The target was an HTH cro/C1-type domain-containing protein.

Target sequence: MALTRSFKHSIAERAERDPAFSQALLDEAATLFLNGEPEMSRIILRDLVNATVGFEALARETARPSKSLHRMLSAHGNPSMDNLAAIFAAIRVQLGVAIEVRAVPAH

Starting minibinder sequence: SLKAAQFLIRFFLVGMKVSAMLGDGFDELLEVMLNSLLESFKNDPKISKMLKKYAKKIRKFFKKTGDPKKTYEFAKKLYKKEFV

A model of the two together, with the target as the first chain:
Amino acid sequence: MALTRSFKHSIAERAERDPAFSQALLDEAATLFLNGEPEMSRIILRDLVNATVGFEALARETARPSKSLHRMLSAHGNPSMDNLAAIFAAIRVQLGVAIEVRAVPAH
Amino acid sequence: SLKAAQFLIRFFLVGMKVSAMLGDGFDELLEVMLNSLLESFKNDPKISKMLKKYAKKIRKFFKKTGDPKKTYEFAKKLYKKEFV
Repeated sequence: MALTRSFKHSIAERAERDPAFSQALLDEAATLFLNGEPEMSRIILRDLVNATVGFEALARETARPSKSLHRMLSAHGNPSMDNLAAIFAAIRVQLGVAIEVRAVPAH
Repeated sequence: SLKAAQFLIRFFLVGMKVSAMLGDGFDELLEVMLNSLLESFKNDPKISKMLKKYAKKIRKFFKKTGDPKKTYEFAKKLYKKEFV
């Protein structure tokens, strides 16, 4: 368990101190979701919330209890589309970015 | 379990992809994540052996090329061959 914490902590630590890393990680979270990997996307989003906006601020911005948001981004989470959109918005606004996507040929 | 290893390797690959795009700190993150991946499965002899082989090949490739993006692509291809 300590090793799993260390593993995830290395990405979160980098994201906290490096805005460019956080931006690229946000891009990847969106990419994962859109390509059918929602569990991995939720784990990345949880780390981004912790590294950027924080769950208390997210709760205020979304008008949702912090406990509900934690559950949404857990291993067993299933956030609604609107809730997921609000979470992405809070992170991107904190980072000062917008996300643009385009479909490309699969390889 | 193999499923657990696959999931953690995919998380590792996310970290490597993002770090390779930025180009700074790739070597540090690579070592931290590879060491953590190996430690996570130290008590599973079969998975640990597979992961040691995986890590060794990636370290060798990065040492030879010095190229974060090529190393990420190599690690992704190797994952598909060895674990999928």

All structures and effects on binding reported here were computed, and none was measured in an experiment.

The first mutant, G15->F, was predicted to bind far better than the starting design. In binder helix 1, glycine had only grazed target I11, whereas phenylalanine packed against target F7, I11, L25 and I44. The ring probably filled a hydrophobic space that glycine, having no side chain, left empty. Binder V32 also reached target F7, while binder F11 lost target K8. This mutant became the running best.

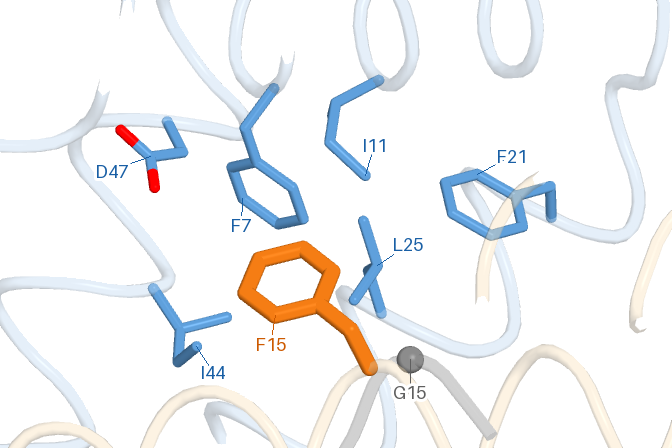
G15->F is shown with target F7, I11, F21, L25, I44 and D47, with the old side chain gray, the new one orange and target residues blue. These views use one predicted model apiece and draw its polar contacts as dashes; the text goes by what most predictions agree on, which may be fewer bonds.

A4->W left predicted binding about the same. In helix 1, alanine had brushed target M1, and tryptophan found no lasting contact despite its size. The replacement was not kept.

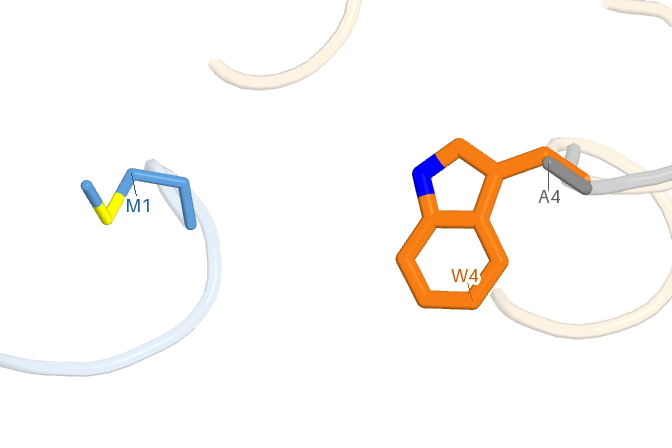
A4->W is shown with target M1.

L29->Y underperformed the running best in silico. The helix 2 leucine had rested on target I11 and F21, while tyrosine lay against target S10 and R14. Trading hydrophobic partners for polar ones may have been the cost, and leucine stayed.

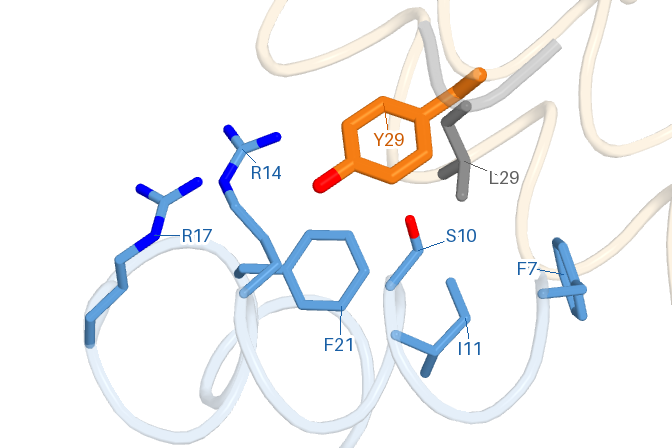
L29->Y is shown with target F7, S10, I11, R14, R17 and F21.

F7->K + L22->M was expected to reduce affinity sharply. In helix 1, binder F7 had packed against target E39 and M40; lysine formed a salt bridge with E39 but left M40. Methionine at position 22 kept leucine's contact with target A20 but lost target F21, as did binder L29. The salt bridge apparently could not offset the lost nonpolar packing, although the replacements were not separated. Both were discarded.

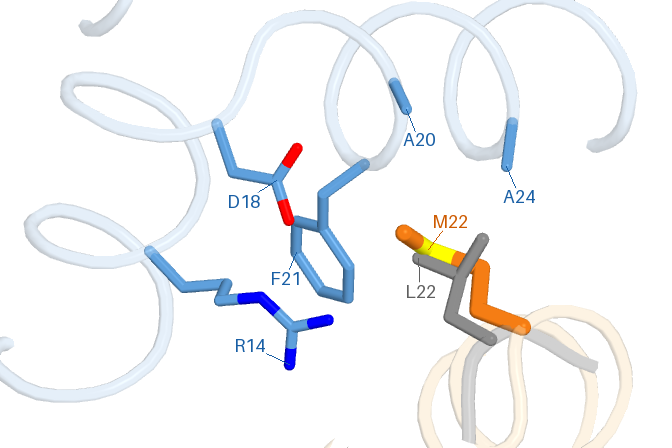
L22->M is shown with target R14, D18, A20, F21 and A24.

F7->I + V14->K was predicted to bind far worse and was dropped. In helix 1, binder F7 had contacted target E39 and M40, and binder V14 had contacted target E28 and I44. The mutant could not be placed reliably on the target, so its contacts offered no explanation. Burying a charge beside target I44 was one possible cause.

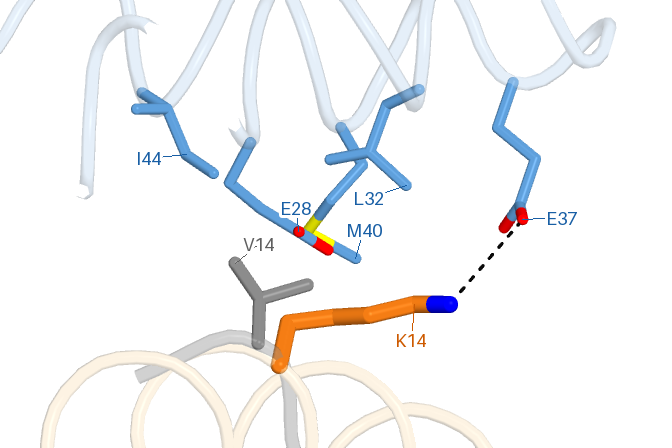
V14->K is shown with target E28, L32, E37, M40 and I44.

L8->S + F12->D, both in helix 1, was predicted to weaken binding. Leucine had covered target M1 and L3, whereas serine met only target A2. Binder F12 had lacked a stable partner, and aspartate just skimmed target F7, with which binder F11 lost contact. Polar side chains may have suited this nonpolar patch poorly. Neither was retained.

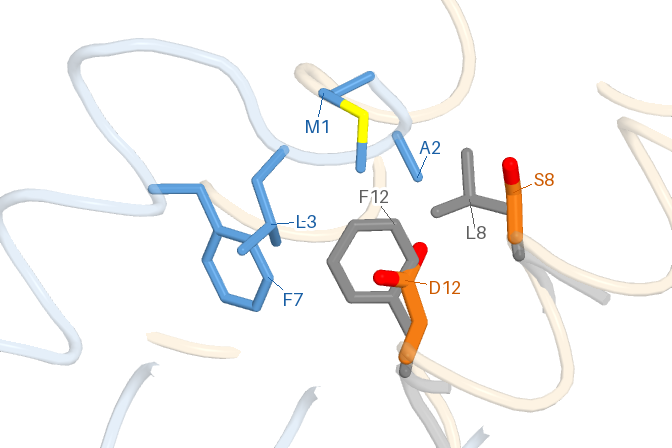
L8->S + F12->D is shown with target M1, A2, L3 and F7.

V18->W + V32->D underperformed by a wide margin in silico. In helix 1, tryptophan kept valine's contacts with target F21 and A24 and hydrogen-bonded to target E28, but lost target L25. In helix 2, aspartate stayed against target F7, adding contact with target S6 and a hydrogen bond to target S10. Further polar links formed elsewhere, yet binder K17 and L29 stopped packing against target E28 and F21, respectively. Crowding by tryptophan or the cost of stripping water from aspartate could have outweighed the new bonds, and the pair was rejected.

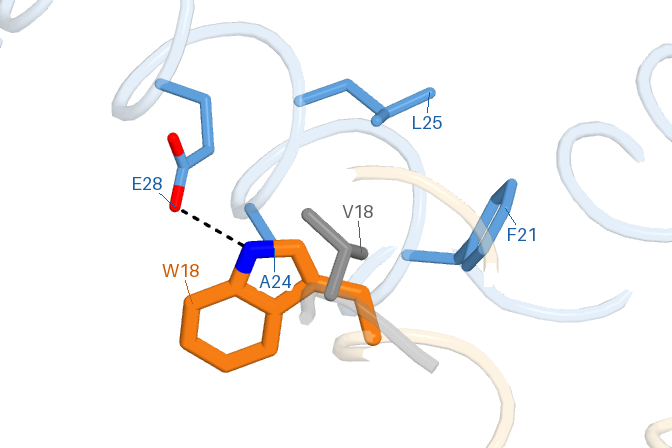
V18->W is shown with target F21, A24, L25 and E28.

L8->V + F12->M made little difference to expected affinity. Valine preserved leucine's contacts with target M1 and L3, and methionine, like phenylalanine, had no consistent partner. Compared with the serine and aspartate pair, this suggested that these positions tolerated change if they stayed nonpolar. The running best was unchanged.

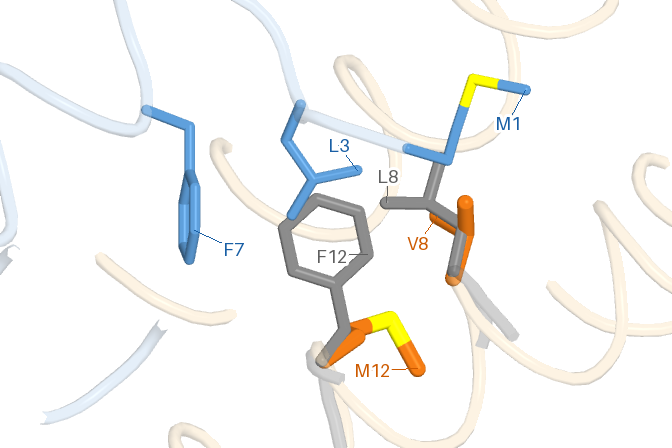
L8->V + F12->M is shown with target M1, L3 and F7.

F11->R + L29->Y was predicted to strengthen binding. In helix 1, binder F11 had packed against target L3, F7, M40, I43 and I44. Arginine retained L3, M40 and I43, and added a salt bridge to target D47 and a hydrogen bond to the backbone of target M1, despite lying near the like-charged target R46. Tyrosine again exchanged target I11 and F21 for S10 and R14, now also hydrogen-bonding to the S10 backbone.

Because L29->Y alone had underperformed, the gain pointed to arginine, at least in the presence of tyrosine. Its long chain probably preserved packing while its charged tip reached polar partners. Both replacements joined G15->F in the running best.

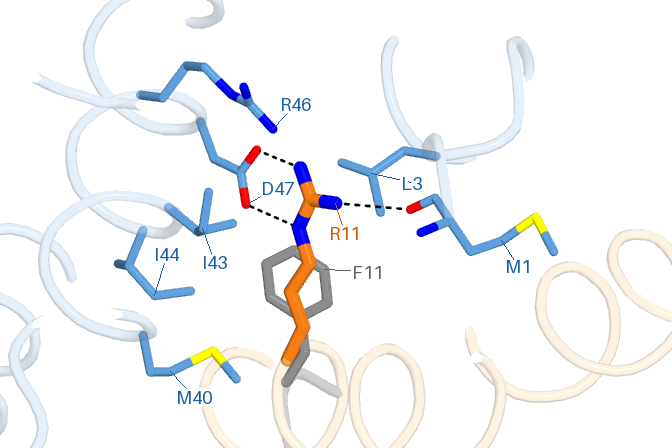
F11->R is shown with target M1, L3, M40, I43, I44, R46 and D47.

K57->R performed on a par with the new running best in silico. Neither side chain at this helix 3 position engaged the target steadily, and the charge was conserved. Lysine was kept.

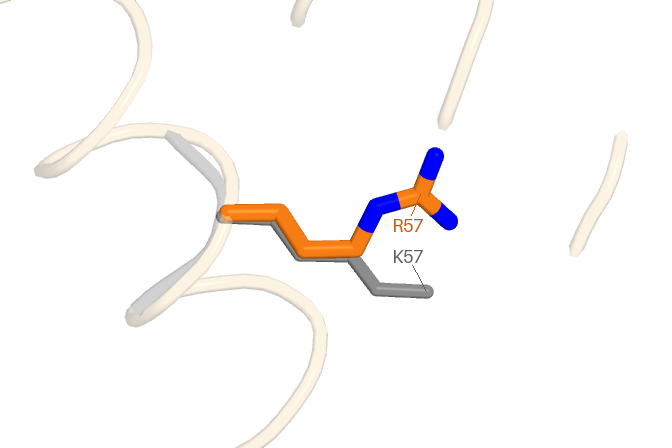
K57->R is shown with no target residue close enough to draw.

F7->I + F12->Y was predicted to bind about equally well and was not adopted. Binder F7 had packed against target E39, M40 and I43, while isoleucine only grazed the last two. At position 12, tyrosine reproduced the contacts that phenylalanine now made with target L3 and F7. The tolerance of isoleucine suggested that V14->K had driven the earlier loss, although the background differed.

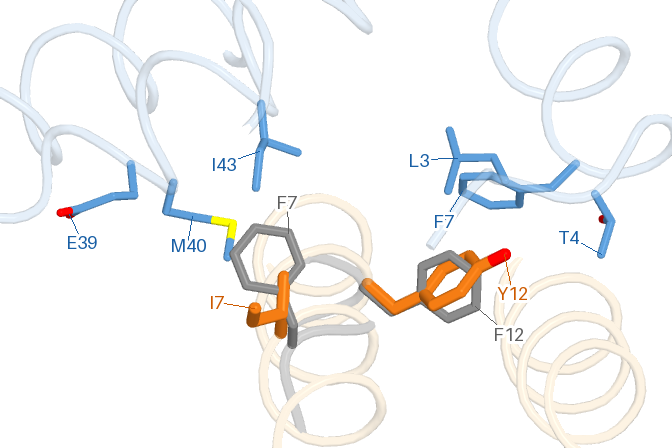
F7->I + F12->Y is shown with target L3, T4, F7, E39, M40 and I43.

V14->F + M21->H, both in helix 1, was predicted to diminish binding greatly. Valine had sat against target E28 and I44, whereas phenylalanine met target L32 instead. Position 21 had no persistent contact as either methionine or histidine. The ring may have been too large for valine's site, but an effect of histidine could not be excluded. The pair was set aside.

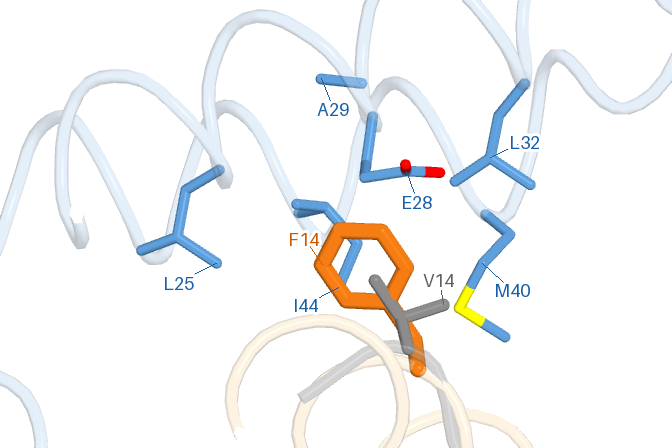
V14->F is shown with target L25, E28, A29, L32, M40 and I44.

With A4->K + V32->I, expected affinity was essentially unchanged. Lysine leaned on target M1, which alanine had scarcely reached, and isoleucine added target S10 to valine's contact with target F7. The extra contacts brought no evident benefit, and neither replacement was carried forward.

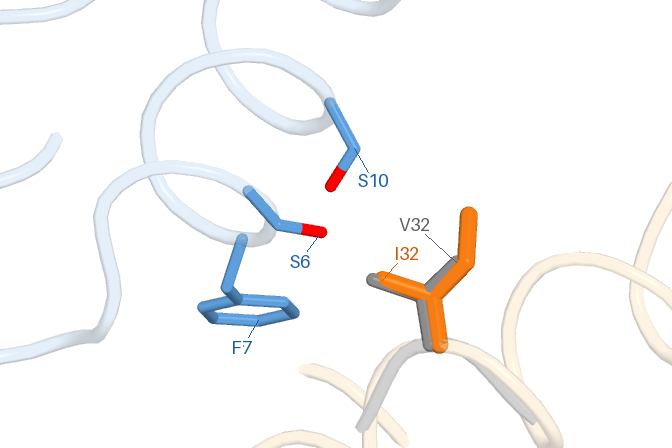
V32->I is shown with target S6, F7 and S10.

K80->E had no appreciable effect on predicted binding. This helix 4 position made no sustained target contact before or after, which probably explained why reversing its charge mattered so little. The running best stood.

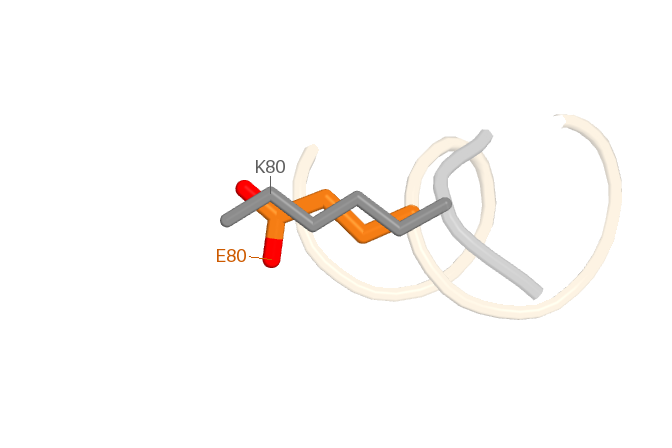
K80->E is shown with no target residue near enough to draw.

L22->F + M33->I was expected to reduce affinity. Phenylalanine kept leucine's contacts with target R14, A20 and F21 and added target A24, while isoleucine in helix 2 lay against target F7 as methionine had. The contacts did not explain the decline, and both replacements were dropped.

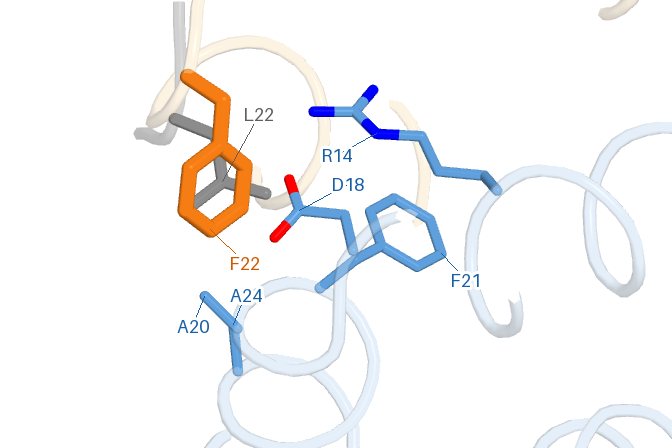
L22->F is shown with target R14, D18, A20, F21 and A24.

L22->W was predicted to bind worse and was not kept. Tryptophan held on to target A20 and F21 and gained A24, but lost R14. Together with the preceding mutant, this suggested that leucine fitted the site better than a bulky aromatic ring.

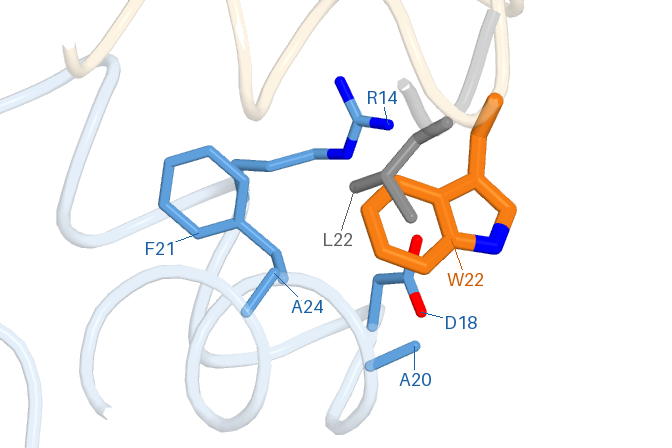
L22->W is shown with target R14, D18, A20, F21 and A24.

The best design overall carried F11->R + G15->F + L29->Y. It was predicted to bind far better than the starting design, and its interface was modelled with confidence.

Final sequence: SLKAAQFLIRRFLVFMKVSAMLGDGFDEYLEVMLNSLLESFKNDPKISKMLKKYAKKIRKFFKKTGDPKKTYEFAKKLYKKEFV

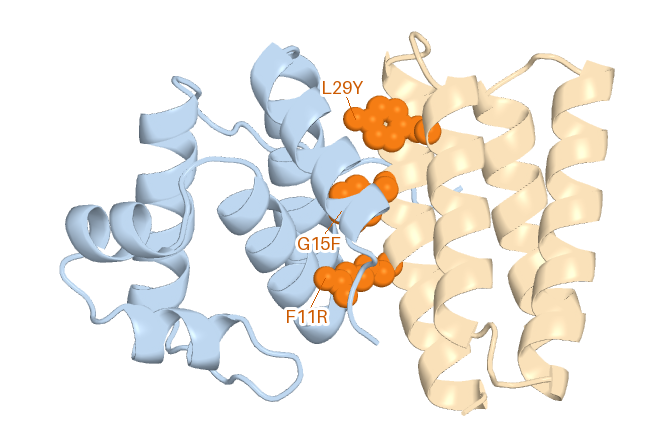
The whole final complex is shown with the target pale blue, the binder pale orange and the side chains that differ from the start as orange spheres.

Overall, the predictions favored a binder whose first helix filled the hydrophobic surface formed by target F7, I11, F21, L25 and I44. Phenylalanine at binder position 15 gave the largest gain, supported by compact valines at 14 and 18 and leucine at 22. Nonpolar side chains at binder positions 7, 8 and 12 covered target M40 and I43 and the target's N-terminal segment, with some freedom in shape. Around this core, long basic side chains met acidic partners, with binder R10, R11 and K17 pairing with target E37, D47 and E28, respectively. In helix 2, binder V32 and M33 covered target F7, while binder Y29 was accepted only alongside R11.

The predictions disfavored aromatic bulk at binder position 22. They also disfavored mutants with large rings at 14 or 18, or with polar or charged residues at 7, 8, 14 or 32, or aspartate at 12, although that evidence came from paired replacements. Changes at binder positions 4, 57 and 80 offered no predicted benefit. The favored pattern was to fill empty hydrophobic space and add charge where most of the existing packing could be preserved.